Biochemist: The target is an Lrp/AsnC family transcriptional regulator from Kordiimonadales.

Target sequence: MISLDQKDKDILDLIIEDSKLSHQQIAEKINSSQASVWRRIKALEDMEVITGYGAKVNHEKLGFEMVAFAMITLNRHSRDTVGKFETAMQMSKAVLECHSITGQADYILKIQAHTIRQYEFFLNDELFRTPGVEHVQTSISLRPVKS

Starting minibinder: MEVEYVDDIEEFVDVLPILLPEAKIARREGESFDINLYYRKGDDRIDRKIRVRDGDRVTEYRVRQ

The predicted pose of the binder on its target:
Amino acid sequence: MISLDQKDKDILDLIIEDSKLSHQQIAEKINSSQASVWRRIKALEDMEVITGYGAKVNHEKLGFEMVAFAMITLNRHSRDTVGKFETAMQMSKAVLECHSITGQADYILKIQAHTIRQYEFFLNDELFRTPGVEHVQTSISLRPVKS
Amino acid sequence: MEVEYVDDIEEFVDVLPILLPEAKIARREGESFDINLYYRKGDDRIDRKIRVRDGDRVTEYRVRQ
Repeated sequence: MISLDQKDKDILDLIIEDSKLSHQQIAEKINSSQASVWRRIKALEDMEVITGYGAKVNHEKLGFEMVAFAMITLNRHSRDTVGKFETAMQMSKAVLECHSITGQADYILKIQAHTIRQYEFFLNDELFRTPGVEHVQTSISLRPVKS
Repeated sequence: MEVEYVDDIEEFVDVLPILLPEAKIARREGESFDINLYYRKGDDRIDRKIRVRDGDRVTEYRVRQ
């Protein structure tokens, strides 16, 4: 387990909210020096606590009109079937997230598609082509409340 | 529960644009209206169902075989 002090946690909270803050701006907010902030951020990156930086994107403006959450049941849980399913989901561009879950389903997916018809193609051409997929229950996101 | 059959997959998909706006309104107004989509691997095809729950009334759309 990695041990972080409070200043490391404060830096992470600031970067999570706005990664365009300069090291000087961060230093002012946490009452620290710019040099200290730089060293702490570098250490967080080196330890892979910070794994990367990215833009938050409005996917609807890019033509993705649909987000769906799909609960997947596999017909068997052999190492071979699970491995093939997880690899296929990792490789799929439509799948934004894939989680192995407890309960009645085996996995939950977050999927984006330009249209409902394109989601149907994903089901046919990718999801159900994956060995072991028995049934899928889909809930369509009506609107994002928090992202 | 009432079962409604549509002629093909294209009509099945077209049910959703009619229903989704109503689900959005119902959620905003605090009313009971829900849509669930079920897919199951069959022998040579995917079996598809849309289940709509409107208060106590349940309607299920299926593709005619």

Structural biologist: Every structure and outcome here is a computer model's prediction about the interface, with no laboratory measurement behind it.

Biochemist: The first mutant is L20Y. Leu20, in the binder's first helix, rests against target Ile140. What does tyrosine do there?

Structural biologist: The modelled interface deteriorates sharply. The binder can no longer be placed reliably, so there are no new contacts to read. A bulky ring with a polar hydroxyl may not fit where leucine meets that hydrophobic side chain.

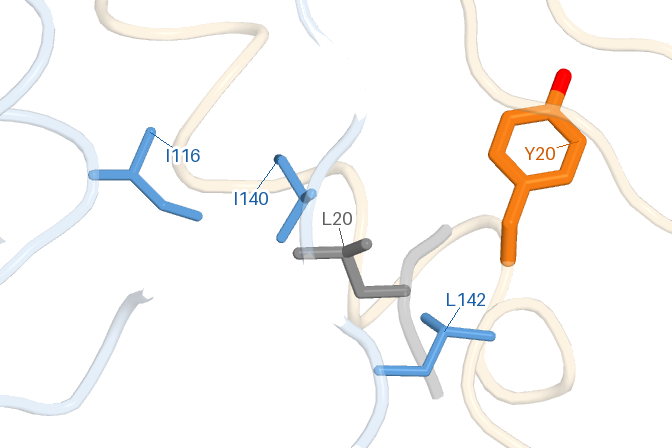
L20Y laid onto the earlier pose near target Ile116, Ile140 and Leu142, with the old side chain gray, the new one orange and target residues blue. In every panel, a dashed line is a polar contact in that particular model; the text goes by what most predictions agree on, which may be fewer bonds.

Biochemist: Lys41, on binder strand 2, touches target Phe128 and Glu134 and forms a backbone hydrogen bond with Glu134. What about K41Q?

Structural biologist: It is predicted to be harmless, with no gain. Glutamine gives up the packing against Glu134 but keeps the Phe128 contact and the backbone bond, so the positive charge seems dispensable. Lys41 stays.

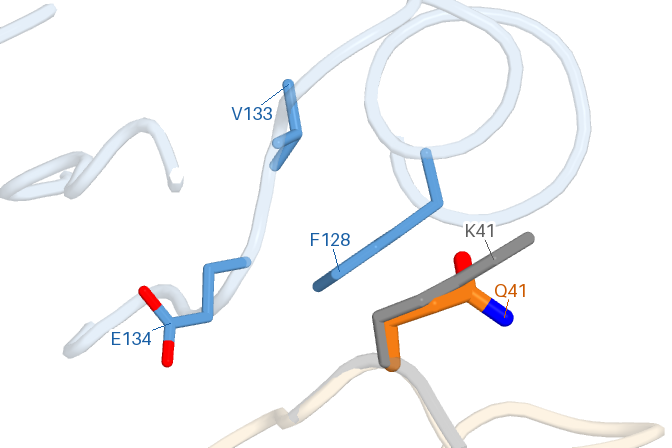
K41Q beside target Phe128, Val133 and Glu134.

Biochemist: Take V13I+Y39F. The binder's helical Val13 meets target Ile116, Arg117 and Glu120. Its Tyr39, on strand 2, lies against target Leu123, Phe128 and Val136, pairing backbones with Val136.

Structural biologist: The mutant ranks about level with the start and is not kept. Both new residues retain the old partners, as suits such conservative substitutions, and binder Glu10 gains a salt bridge to target Arg117.

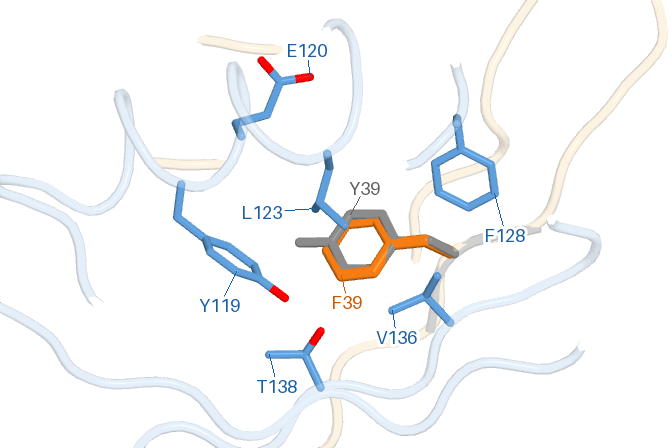
Y39F among target Tyr119, Glu120, Leu123, Phe128 and Val136.

Biochemist: I46T+R48L changes binder strand 3. Ile46 contacts target Asn124 and Phe128, while Arg48 has a salt bridge to target Glu120 and a hydrogen bond to Asn124. How does it fare?

Structural biologist: It ranks far worse, and no dependable binding arrangement emerges. Threonine offers less hydrophobic surface to the target's ring, and leucine cannot make arginine's polar bonds. Either or both could be responsible.

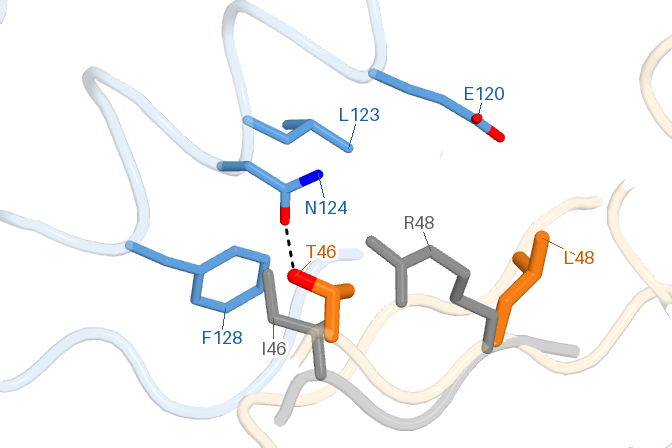
I46T+R48L near target Glu120, Leu123, Asn124 and Phe128.

Biochemist: And Y39F alone, where the binder's ring meets target Leu123, Phe128 and Val136?

Structural biologist: The ranking hardly moves, so tyrosine stays. Phenylalanine keeps those contacts and the backbone bond, although binder Arg48 loses its hydrogen bond to target Asn124 and its packing against Glu120. The ring appears to matter more than the hydroxyl on this hydrophobic patch.

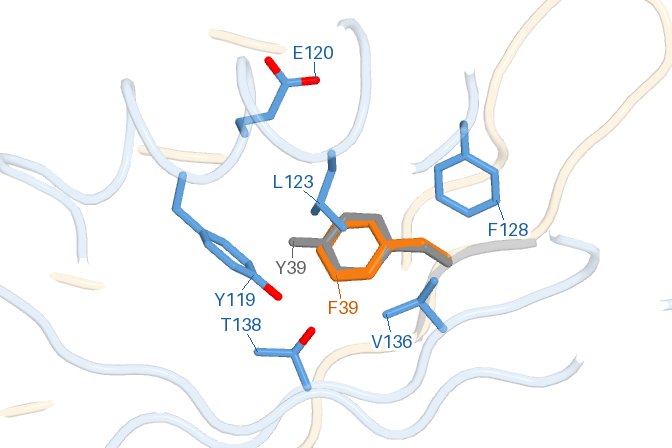
Y39F with target Leu123, Phe128, Val136 and Thr138.

Biochemist: What of V13I+L16T? In the binder helix, Val13 touches target Ile116, Arg117 and Glu120, and Leu16 touches Ile116 and Ile140.

Structural biologist: It is predicted to bind much worse, with the binder's position left uncertain. Since V13I was tolerated alongside Y39F, suspicion falls on L16T, which puts a shorter, polar side chain where two target isoleucines meet the helix. This pair does not isolate it, though.

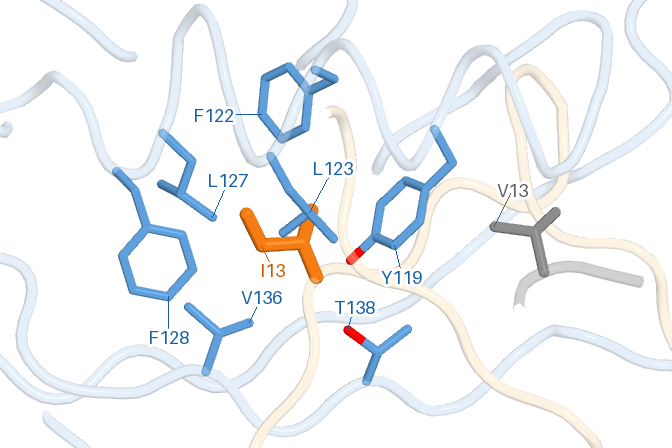
V13I laid onto the earlier pose, with target Tyr119, Phe122, Leu123 and Phe128.

Biochemist: Pro17, also in the binder helix, sits against target Ile116. How does P17E do?

Structural biologist: The modelled interface improves, and this becomes the current lead. Glu17 still touches Ile116. Binder Phe12 and Tyr39 now reach target Glu120, while Val13 and Arg48 stop packing against it and Arg48 loses its bond to target Asn124. Proline lacks the amide hydrogen used in helical bonding, so replacing it may let the helix settle better.

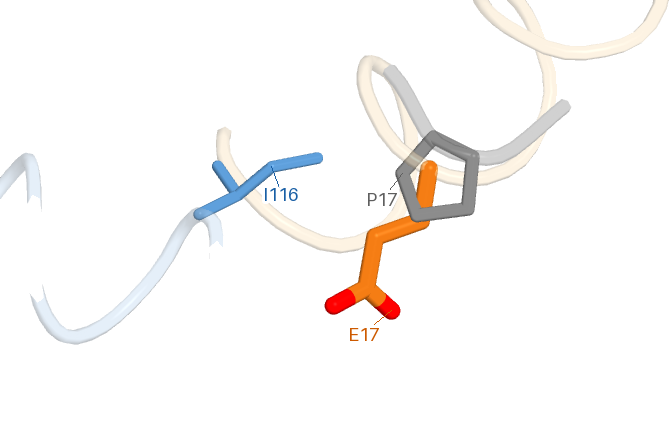
P17E next to target Ile116.

Biochemist: Now V13G+L37A. Binder Val13 contacts target Ile116 and Arg117. Leu37, on binder strand 2, lies against target Thr138 and Ile140 and has a backbone bond to Thr138.

Structural biologist: That ranks worse than the current lead. Gly13 only grazes Ile116, Ala37 keeps just the backbone bond, and binder Phe12 leaves target Glu120. Lost hydrophobic packing is the likely cost, and glycine may also loosen the helix, but the two substitutions cannot be separated.

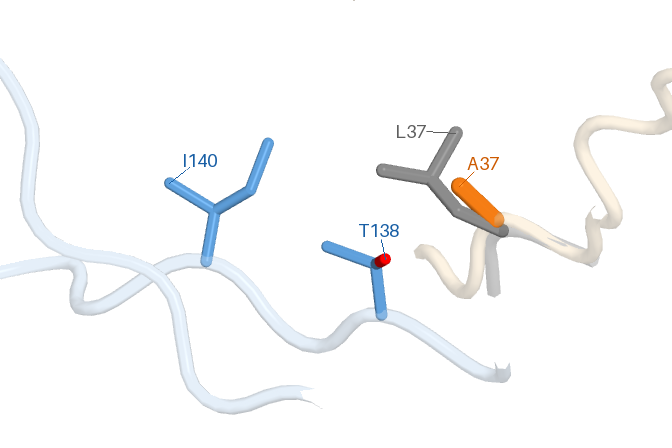
L37A facing target Thr138 and Ile140.

Biochemist: In L16I+I18E, both positions are in the binder helix. Leu16 touches target Ile116 and Ile140, and Ile18 has no lasting partner on the target.

Structural biologist: The pair is predicted to be helpful and joins P17E in the current lead. Ile16 keeps only the Ile116 contact, and Glu18 stays off the target, so the contacts do not explain the gain. Glutamate may suit an exposed position, or isoleucine may fit better at 16; neither is tested alone.

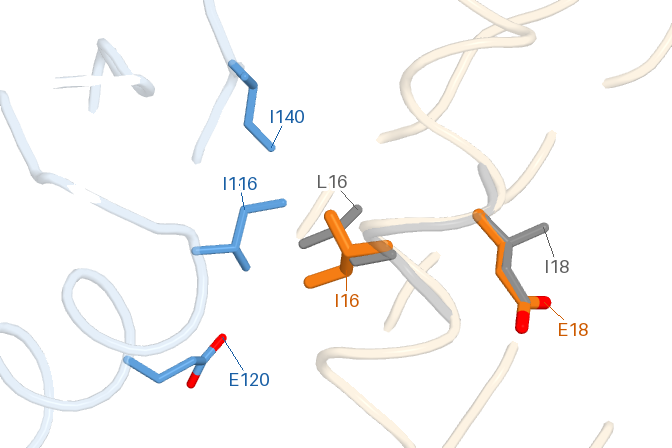
L16I+I18E with target Ile116, Glu120 and Ile140.

Biochemist: What happens with R27Q+R40Q? Arg27, in the binder helix, leans on target Leu142. Arg40, on strand 2, forms a salt bridge with target Glu134 and touches His135.

Structural biologist: Predicted binding is essentially unchanged, and both arginines stay. Gln27 keeps Leu142 and adds a hydrogen bond to target Arg143. Gln40 bonds to His135 and the Glu134 backbone, and binder Tyr38 and Tyr39 also engage His135. These contacts may offset the salt bridge, or it may contribute little.

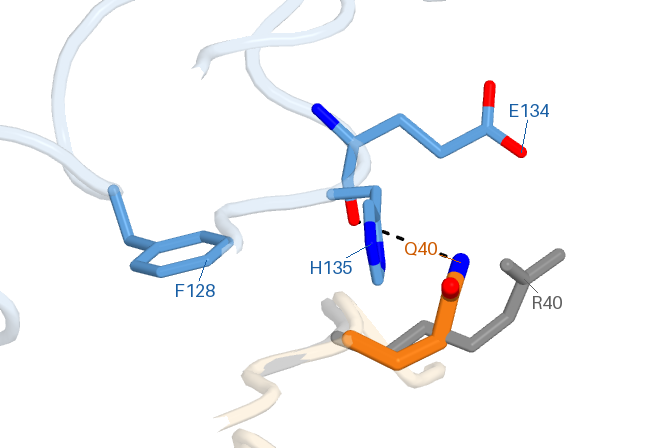
R40Q beside target Phe128, Glu134 and His135.

Biochemist: And R40K alone, at that same binder arginine next to target Glu134 and His135?

Structural biologist: It ranks about the same and is not adopted. Lysine still lies against His135 but makes no salt bridge, which suggests the bridge is not essential.

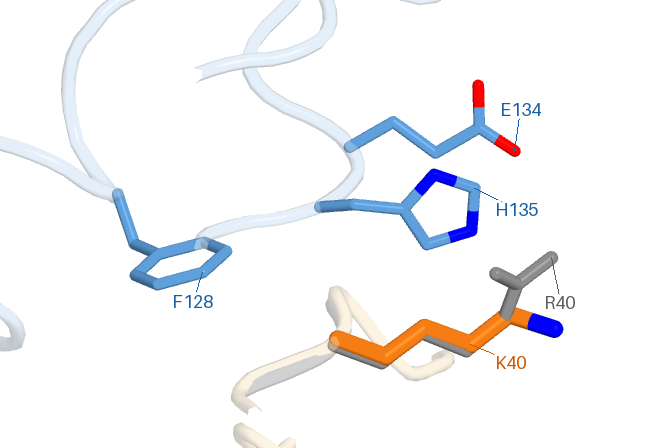
R40K near target Phe128, Glu134 and His135.

Biochemist: Binder Ile16 in the current lead contacts target Ile116. What does I16T do?

Structural biologist: The modelled interface deteriorates. Threonine still reaches Ile116, but binder Phe12 and Tyr39 lose their packing against target Glu120, and Leu37 its packing against Thr138. Threonine is branched like isoleucine yet smaller and polar, so hydrophobic bulk here probably helps seat the neighbors. That fits the earlier suspicion about L16T.

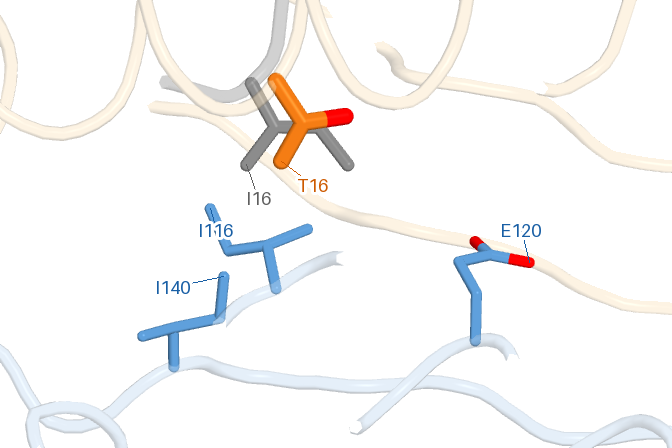
I16T with target Ile116, Glu120 and Ile140.

Biochemist: Asp8 is in a binder loop and has no consistent target contact. How about D8S?

Structural biologist: It is predicted to be harmless, without benefit, and is left behind. Serine also stays clear of the target, which probably explains the tolerance. Binder Val13 replaces Phe12 against target Glu120.

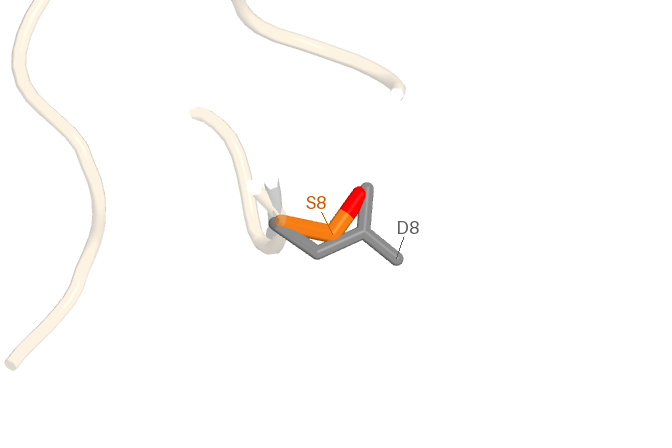
D8S, with no target residue close enough to draw.

Biochemist: Consider V13I+D47E. Binder Val13 touches target Ile116 and Arg117, while Asp47, on strand 3, makes no regular contact with the target.

Structural biologist: This mutant is predicted to bind better and becomes the current lead. Ile13 reaches target Glu120 as well, and binder Ile46 adds target Leu123. Glu47 remains off the interface. The extra carbon at 13 may fill space, and glutamate generally suits strands better than aspartate. But V13I brought no gain with Y39F in the starting design, so the credit is unresolved.

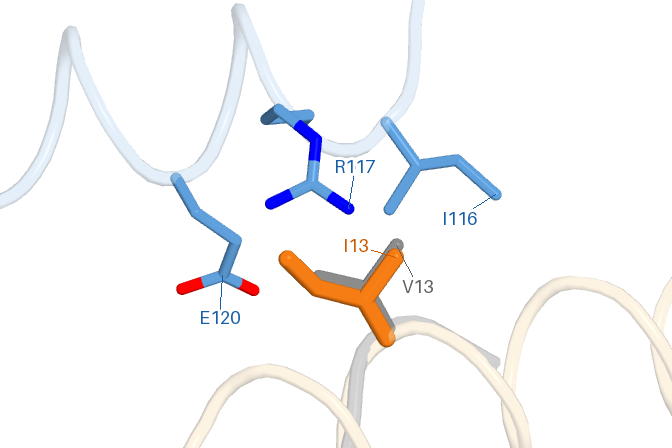
V13I against target Ile116, Arg117 and Glu120.

Biochemist: N36T+R40K alters binder strand 2. Asn36 only brushes target Gln137 and Thr138, and Arg40 now touches just His135. What follows?

Structural biologist: There is no real change in rank, so the current lead stands. Thr36 settles against Gln137 and Lys40 keeps His135. Binder Tyr39 gains target Tyr119 and Arg48 bonds to Asn124, while Ile46 loses Leu123. These small shifts seem to balance.

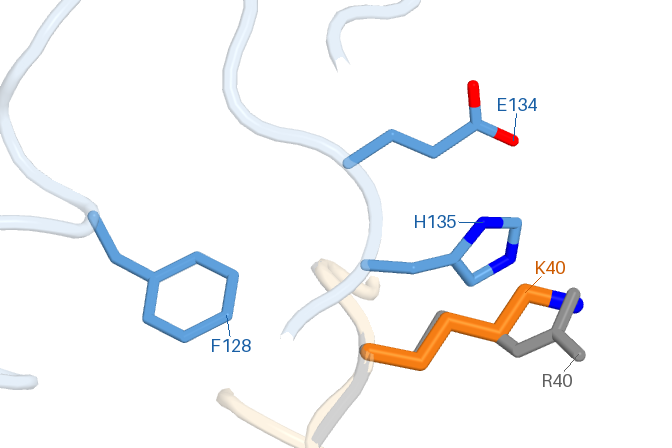
R40K alongside target Phe128, Glu134 and His135.

Biochemist: What about K41F+I46T? Binder Lys41 meets target Phe128 and pairs backbones with Glu134. Binder Ile46 contacts target Leu123, Asn124 and Phe128.

Structural biologist: The pair is predicted to be very harmful. Phe41 keeps the backbone bond and spreads over target Phe128, Val133, Glu134 and Val136, and binder Arg48 bonds to Asn124, but Thr46 retains only Phe128. More contacts at one position do not guarantee a better design. I46T has now appeared in two large declines, which points to a need for hydrophobic bulk there, though it is never tested alone.

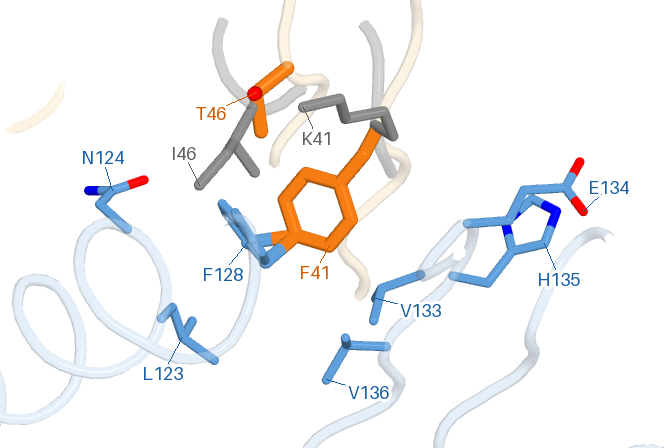
K41F+I46T among target Leu123, Asn124, Phe128, Val133, Glu134 and Val136.

Biochemist: In I13L+R40S, binder Ile13 starts out against target Ile116, Arg117 and Glu120, and Arg40 against His135. How does that compare?

Structural biologist: It ranks worse. Leu13 loses Ile116, Ser40 hydrogen-bonds to His135, and binder Phe12 and Tyr39 let go of target Glu120. New salt bridges from binder Asp14 and Glu17 to target Arg117, and an Arg48 bond to Asn124, do not compensate. Position 40 has tolerated other residues, so leucine's different branching is a plausible cause, but the much shorter serine could contribute.

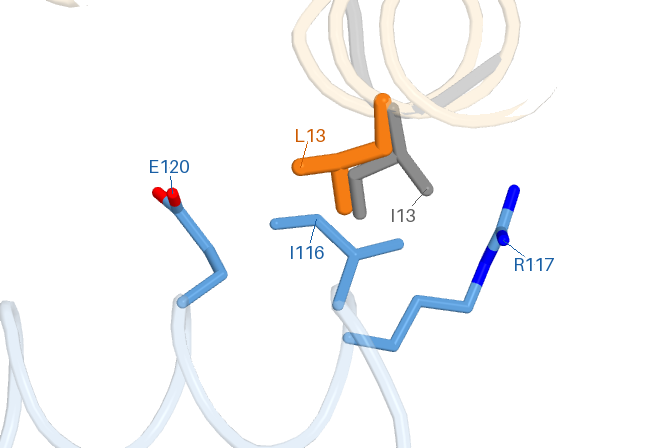
I13L beside target Ile116, Arg117 and Glu120.

Biochemist: And E10D+R40K? Glu10, in the binder helix, forms a salt bridge with target Arg117, and Arg40 touches target His135.

Structural biologist: The modelled interface holds steady, and neither substitution is kept. Asp10 preserves the bridge and Lys40 the histidine contact, so the exact side-chain length seems unimportant at both.

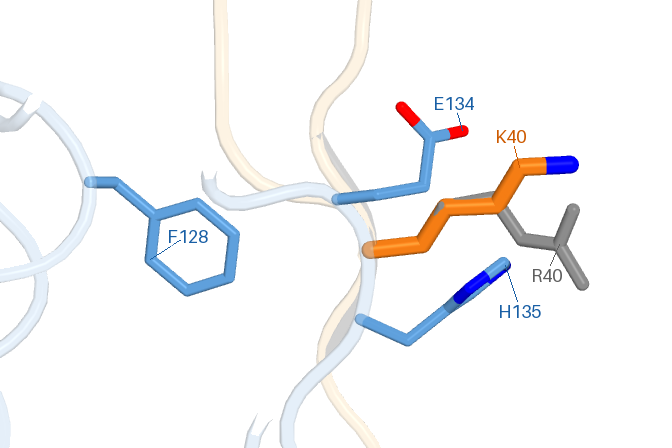
R40K with target Phe128, Glu134 and His135.

Biochemist: Arg62, on binder strand 4, has no persistent target contact. What does R62I do?

Structural biologist: It ranks about even, and arginine stays. Binder Ile46 loses target Leu123, but Ile62 is also away from the target, which likely explains the small effect.

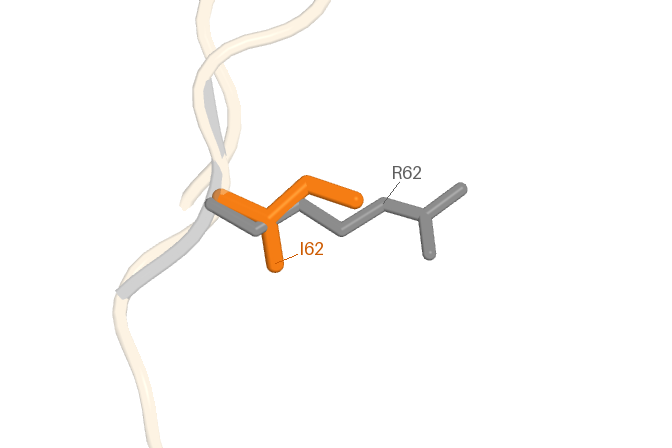
R62I, with no target residue near enough to draw.

Biochemist: Which design is best overall?

Structural biologist: The one carrying V13I+L16I+P17E+I18E+D47E. It ranks far better than the start, and its interface is predicted with confidence.

Its sequence: MEVEYVDDIEEFIDVIEELLPEAKIARREGESFDINLYYRKGDDRIERKIRVRDGDRVTEYRVRQ

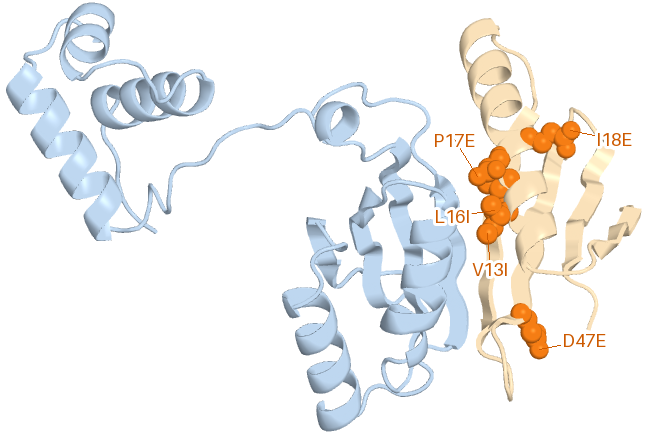
The final complex, with the target pale blue, the binder pale orange and side chains that differ from the start as orange spheres.

Biochemist: So what does this target want from a binder?

Structural biologist: The predictions favor a strand that pairs with the target's backbone, through binder Leu37, Tyr39 and Lys41 bonding to target Thr138, Val136 and Glu134. Hydrophobic side chains accompany it: an aromatic ring at 39 and isoleucine at 46 over target Leu123 and Phe128, and leucine at 37 against Ile140.

In the binder helix, they favor isoleucine at 13 and 16 against target Ile116, leucine at 20 against Ile140, and glutamate over proline at 17. An acidic residue at 10 pairs with target Arg117, and Arg48 with target Glu120, though neither bridge is tested in isolation. Binder positions 8, 40 and 62 tolerate some change, as does 41 with glutamine.

The clearest things to avoid are tyrosine at 20 and threonine at 16. On the weaker evidence of paired substitutions, the predictions also disfavor glycine or leucine at 13, alanine at 37 and threonine at 46, and extra salt bridges do not appear to make up for lost hydrophobic fit.